Designing a minibinder against flagellar FlhE

The starting design was an 81-residue minibinder, and its target was the flagellar protein FlhE from Salinicola.

Target sequence: MALMAILMVGWDVPVWAADGSWVVKIPRQTVFVSDRPMESEPIQPLTAMNGAEIAGVRWTFRTSVSAPGLKLWLCQADRCQRLTRNRGETQHFSGRSAAAPFRLRFQWSPDSHHGTRLVISDAQLIVDYRQ

Starting binder: MLLRYDPSIAEYVKNNPDTEPMRYGDFRIYYLEIPLSEDEILSGFAIENEDGEFLWGPKEDLDSDEFDEFIEEFFDYLDEQ

This is the structural model for those sequences.
Amino acid sequence: MALMAILMVGWDVPVWAADGSWVVKIPRQTVFVSDRPMESEPIQPLTAMNGAEIAGVRWTFRTSVSAPGLKLWLCQADRCQRLTRNRGETQHFSGRSAAAPFRLRFQWSPDSHHGTRLVISDAQLIVDYRQ
Amino acid sequence: MLLRYDPSIAEYVKNNPDTEPMRYGDFRIYYLEIPLSEDEILSGFAIENEDGEFLWGPKEDLDSDEFDEFIEEFFDYLDEQ
């Protein structure tokens, strides 16, 4: 009985098998209102990952304010995953090189009558890989 | 197109590693918060080209509305290229 209660403490276990993971904190991004999508600098592992393939990717982030109209993607080259929640996981990149860089892509198009800035912070990317 | 840059902006960015830019094409767009005194901060966006030269940056004589107009003019310039 007690073992079932421990599983309720807030963290999703990934459903894919992986040989390892790399984790990177994404630097704070300040986004302005524009209909033009923009990208972060490259997000790469700290260690060379020759021959490793992506099993799955997980992310988390925070926004400084409620951001209706914010569109956020995680991209590797020309393949992008729309991020609709502040935390999630995807196999959309499965089988691709775990060494290739990612980028965030952002576009914030409210109706805006206001020159508003948005800060994306506490952002983290976890790439689970197979070798 | 309004082209304004201050050579000190490049030095500020170099000395302040928390100033991560956004990318648009070959350009980098920084949001800077430059302290002018204990009580005054100059805030705004700065645009760096691929050669590391700043085309624009925050200045005391421009406010955020003027920068917003410049950034739209800059994007229009890029679309004409």

All structures here were predicted by computer, and all outcomes were calculated from their interfaces rather than measured.

The binder's first strand lay against the target, with the backbone of R23 hydrogen-bonded to that of target E39. Binder M22 rested among target T30, V31, F32, M38 and F106, and binder I29 and F45 also touched target F32. Salt bridges flanked this largely nonpolar patch: binder R23 and R28 paired with target E41, while D76 and D79, on the binder's second helix, paired with target R36. Each round changed binder residues in the incumbent, the best design so far.

Round 1. The change E20H replaced a loop glutamate that lay against target P27 and E41. It was predicted to improve binding and was kept. The histidine still touched target P27 but left E41, and binder R23 lost contact with target S40. Removing one acid from beside another probably relieved repulsion.

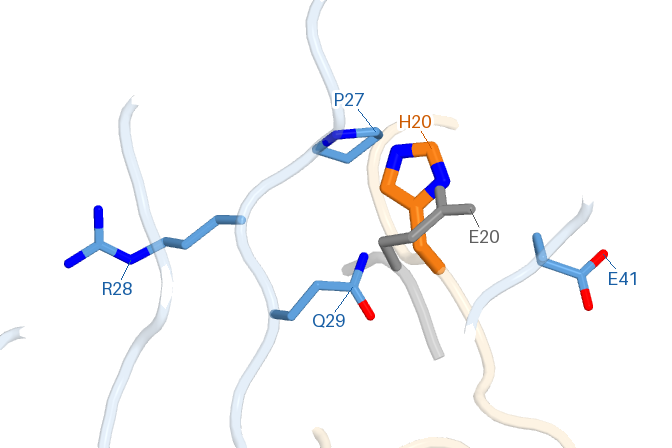
E20H near target P27, R28, Q29 and E41, with the old side chain gray, the new one orange and target residues blue. Only one of the repeated predictions is pictured each time, with dashes for its possible hydrogen bonds; the description keeps to bonds found in a majority of the models.

Round 2. R23K/D76P altered the strand arginine paired with the backbone of target E39 and a helix aspartate bridged to target R36. The result was a large predicted loss, and the incumbent stayed. The variant could not be placed reliably on the target. Proline removes the charge and tends to break helices, which makes it a plausible cause, although the lysine may have contributed.

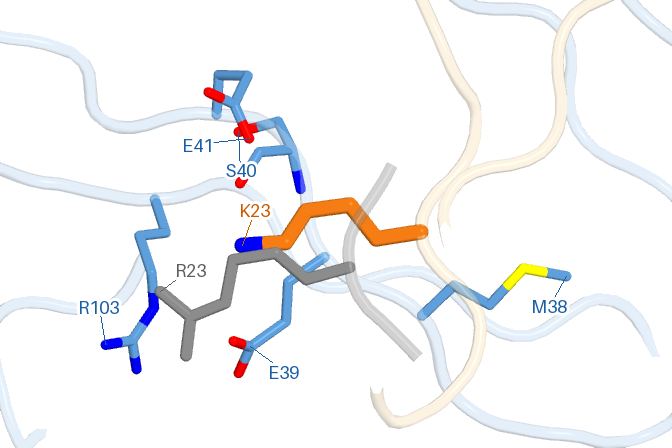
R23K laid onto the earlier design's pose, with target M38, E39, S40, E41 and R103.

Round 3. In P21R/R23D, a loop proline touching target E41 changed along with the same strand arginine. The pair was expected to hurt badly and was dropped. No dependable binding arrangement emerged. Aspartate may have been repelled by target E39 and E41, and losing proline may have loosened the loop.

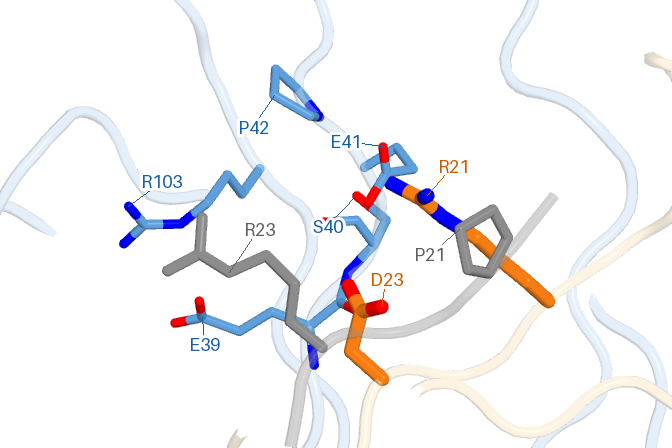
P21R/R23D overlaid on the earlier pose, beside target E39, S40, E41, P42 and R103.

Round 4. Binder R28 formed a salt bridge with target E41, and binder F75 rested on target S34, R36 and M38. Changing both, as R28I/F75G, was computed to be strongly unfavorable, so the incumbent stood. The binder's position became uncertain, plausibly because a charge pair and a broad aromatic surface vanished together.

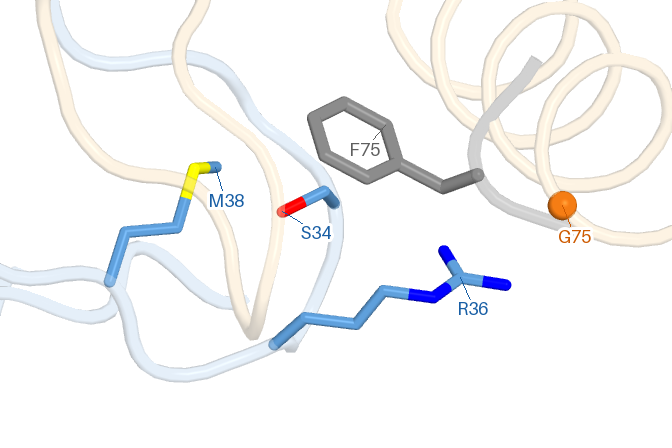
F75G superimposed on the earlier pose, with target S34, R36 and M38.

Round 5. M22R exchanged the strand methionine lying against target F32, M38 and F106 for arginine. This single change was predicted to impair binding severely and was discarded. The model gave no trustworthy placement. The likely reason was the cost of taking a charge out of water and putting it among nonpolar side chains.

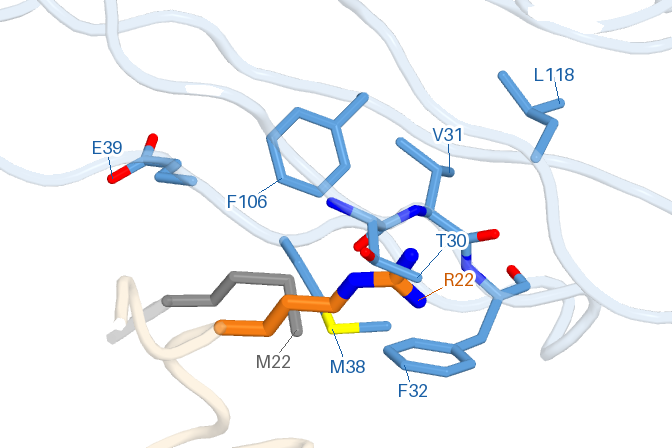
M22R laid onto the earlier pose, among target T30, V31, F32, M38, E39, F106 and L118.

Round 6. Y24E/E72V changed two partners of target R36: the strand tyrosine hydrogen-bonded to it and also touched target M38, while the helix glutamate formed a salt bridge with it. A large predicted loss left the incumbent in place. With no reliable complex, the cause remained open, though glutamate may have been a poor substitute for the tyrosine's flat ring.

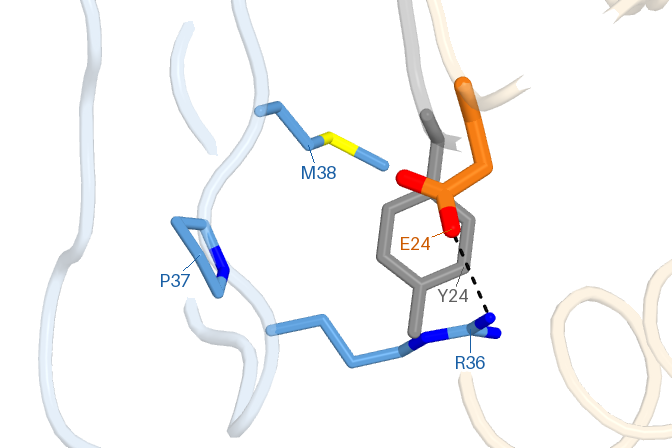
Y24E with target R36, P37 and M38.

Round 7. M22F/F74M replaced the methionine on target F32, M38 and F106, together with a helix phenylalanine that had no steady target contact. The pair was expected to help and entered the incumbent. Binder F22 touched the same target residues. Elsewhere, binder R28 settled against target E41, binder E72 gained a hydrogen bond to target S34, and binder Y24 left target M38. A rigid aromatic ring probably suited the nonpolar patch, but its effect was not separated from that of F74M.

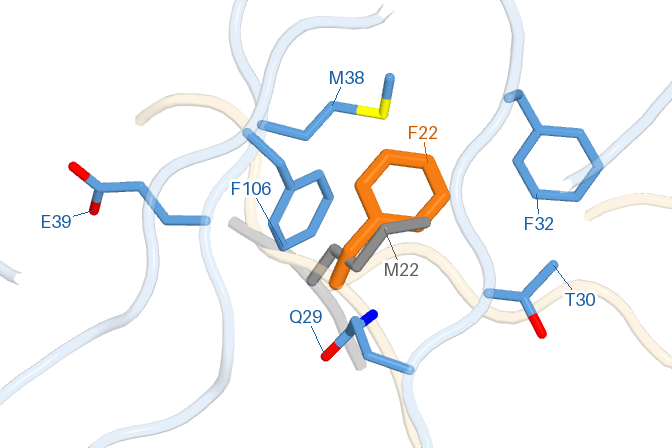
M22F among target Q29, T30, F32, M38, E39 and F106.

Round 8. On the second helix, I71V/E72K changed an isoleucine touching target F32 and a glutamate bonded to target S34 and R36. This was computed to be favorable, and both changes were carried forward. Valine kept the contact with target F32, whereas lysine only grazed target R36. The contacts did not explain the gain, but they showed that this particular salt bridge was dispensable.

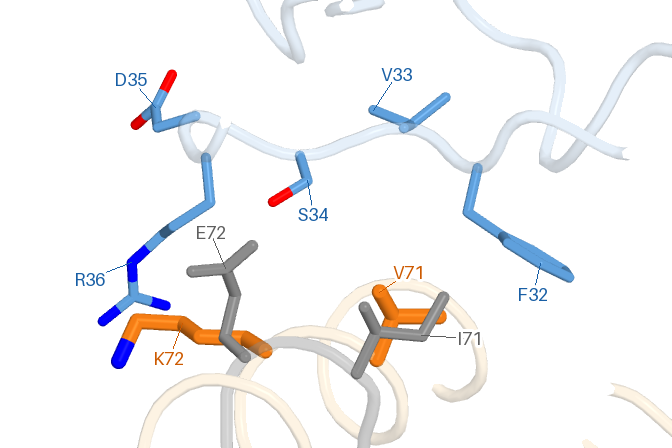
I71V/E72K beside target F32, V33, S34, D35 and R36.

Round 9. F45K/F75N replaced a third-strand ring on target F32 and the helix ring on target S34, R36 and M38. Predicted binding fell sharply, and neither change was kept. The variant had no well-defined position on the target. Polar side chains probably could not replace the rings' packing, either at the interface or within the binder.

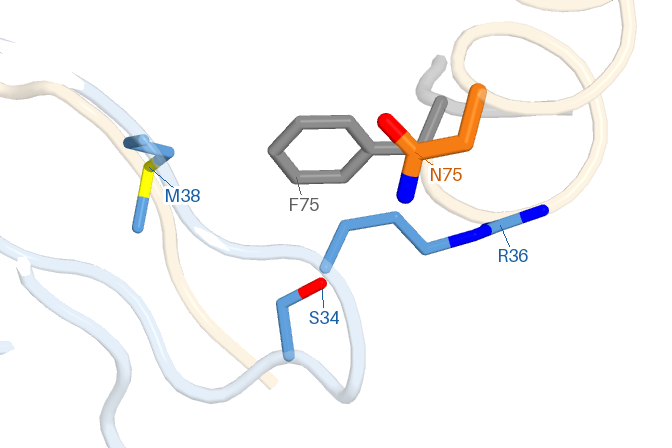
F75N overlaid on the earlier pose, with target S34, R36 and M38.

Round 10. F22M/F67Y restored methionine at the site facing target F32, M38 and F106, and added a hydroxyl to a helix ring touching target F32 and T116. The combination was predicted to impair binding and was set aside. Methionine contacted target V31, M38 and F106 but not F32, and tyrosine merely brushed target F32, V33 and T116. Binder Y31 also left target F32, although binder I29 reached it. Poorer coverage of that target ring may explain the loss.

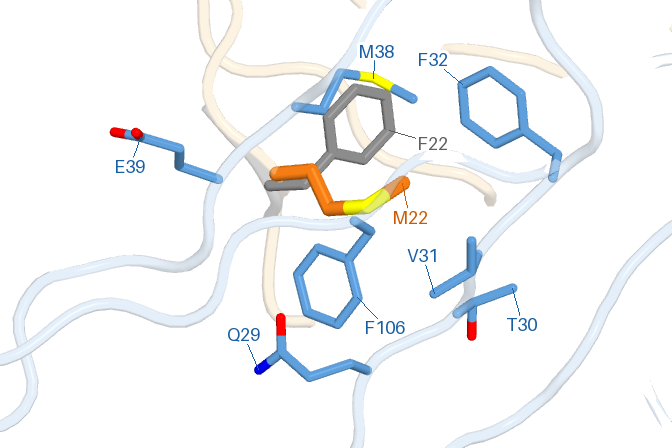
F22M with target Q29, T30, V31, F32, M38, E39 and F106.

Round 11. P21K/F67Y changed the loop proline on target E41 and the ring on target F32 and T116. The predicted loss was large, and the incumbent held. Lysine still touched target E41, but tyrosine made no steady contact. Binder H20 traded target P27 for a hydrogen bond to target T30, and binder R23 lost its packing against target E39. A more flexible loop may have compounded the loss of helix contacts.

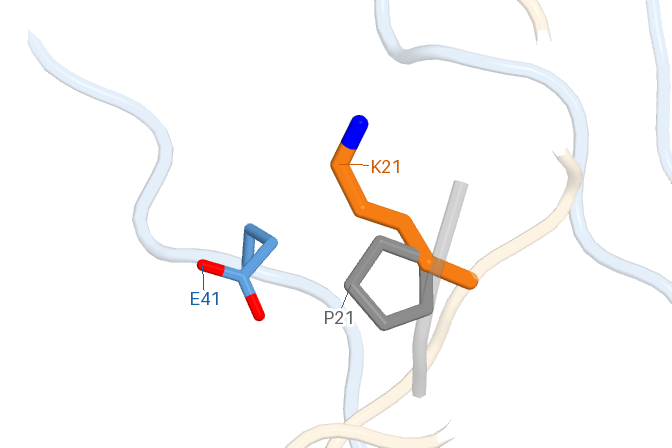
P21K beside target E41.

Round 12. H20Q/D51N altered the histidine on target P27 and a loop aspartate with no regular target partner. It was computed to be highly unfavorable and was not retained. The binder shifted, with Q20 hydrogen-bonding to target R36 and binder F67 reaching target R117, while N51 still had no steady contact. The histidine may have helped hold the earlier arrangement, though neither change was tested alone.

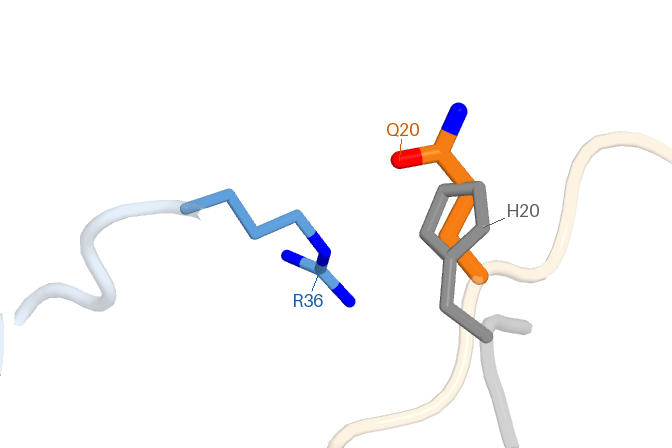
H20Q near target R36, with the old binder laid onto the new pose.

Round 13. E40K/G57E changed a third-strand glutamate and a loop glycine, neither in steady contact with the target. A predicted gain made this the new incumbent. The new side chains likewise had no steady partners, so the contacts offered no explanation. An effect on the binder's fold or charge distribution was possible.

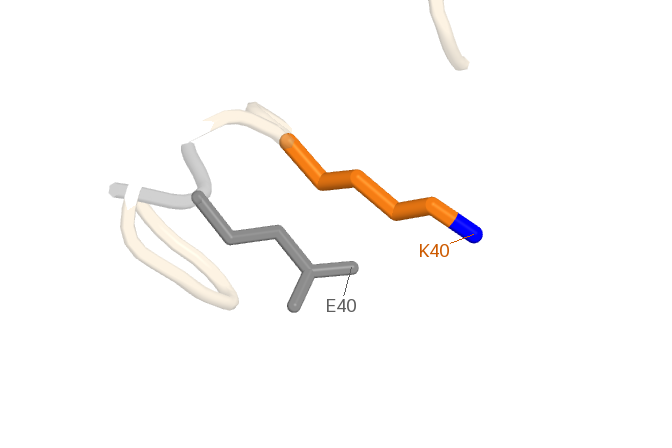
E40K with the old binder laid onto the new pose and no target residue near enough to draw.

Round 14. D18A/F67Y replaced a loop aspartate that grazed target R28 and the phenylalanine on target F32 and T116. The pair was expected to hurt, so it was dropped. Alanine made no steady contact, tyrosine lay against target F32, G115 and R117, and binder D65 gained a hydrogen bond to target H114. F67Y had now appeared in three predicted losses, suggesting that the hydroxyl fitted poorly, although another change always accompanied it.

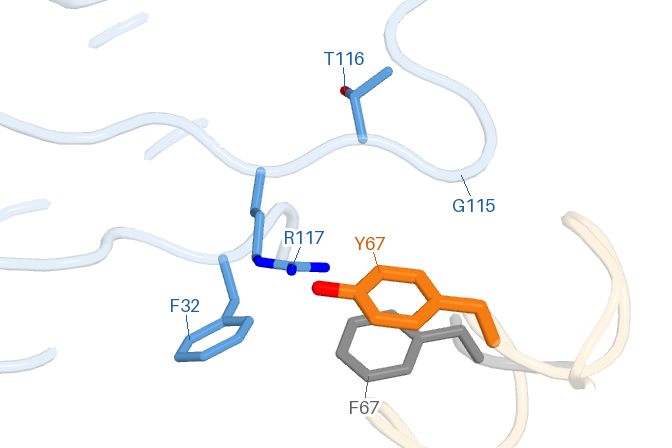
F67Y among target F32, G115, T116 and R117.

Round 15. D18H/R28M changed the same loop aspartate and the second-strand arginine bridged to target E41. This was predicted to impair binding, and the incumbent remained. Histidine found no steady partner, methionine scarcely reached target E41, and binder R23 also lost its salt bridge there. Leaving that acid without either positive partner was the likely cost.

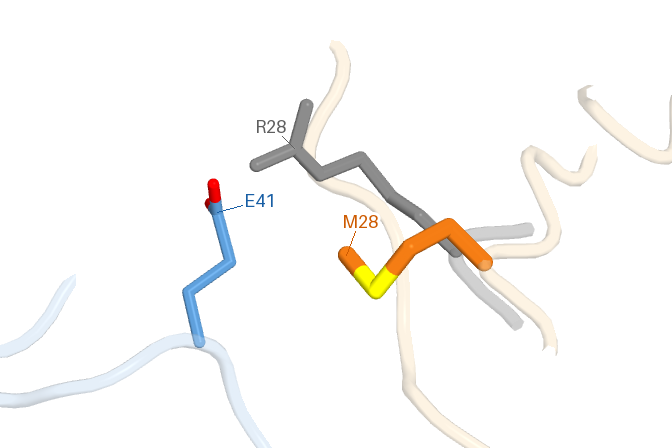
R28M beside target E41.

Round 16. F22R/Y31G replaced the ring on target F32 and M38, along with a second-strand tyrosine that touched target F32 and hydrogen-bonded to target R117. The variant was computed to be far less favorable and was discarded. Arginine lay against target T30, F32, M38 and F106 and hydrogen-bonded to the T30 backbone, while glycine made no steady contact. The added contacts probably could not offset a charge in the nonpolar patch and the missing tyrosine ring.

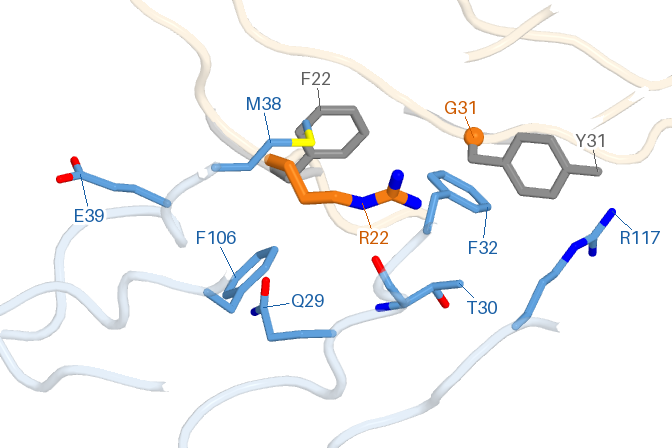
F22R/Y31G with target Q29, T30, F32, M38, E39, F106 and R117.

The best design overall came from round 13. It carried E20H/M22F/E40K/G57E/I71V/E72K/F74M, had a confidently modelled interface, and represented a large predicted gain over the start.

Final binder: MLLRYDPSIAEYVKNNPDTHPFRYGDFRIYYLEIPLSEDKILSGFAIENEDGEFLWEPKEDLDSDEFDEFVKEMFDYLDEQ

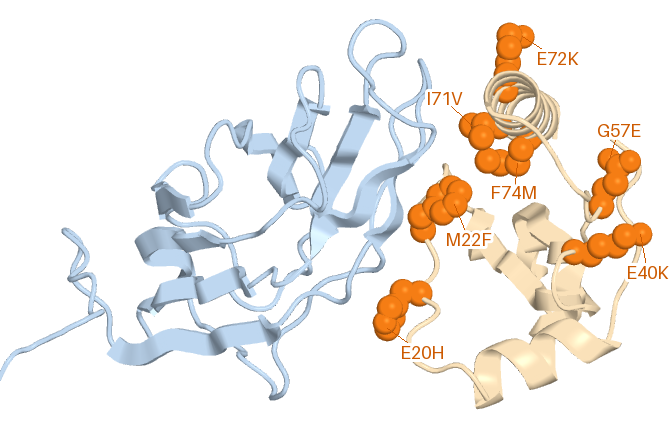
The final complex, with the target pale blue, the binder pale orange and side chains that differ from the start as orange spheres.

Against this target, the predictions favored nonpolar cover for target F32 and M38. Binder F22 touched both, binder Y31, F45, F67 and V71 gathered around target F32, and binder F75 lay across target S34, R36 and M38. Aromatic rings supplied most of this surface, with a small aliphatic side chain sufficient at position 71.

Around that center, the favored designs matched the target's charges. Binder R23 and R28 paired with target E41, binder D76 and D79 with target R36, and binder E33 with target R117. They also kept the backbone pairing with target E39, binder Y24 against target R36, and a binder loop with histidine at 20 and proline at 21.

The predictions argued most directly against arginine at binder position 22. Paired changes also cautioned against removing interface rings, putting tyrosine at 67, placing proline in the second helix, or replacing the arginines facing target E41.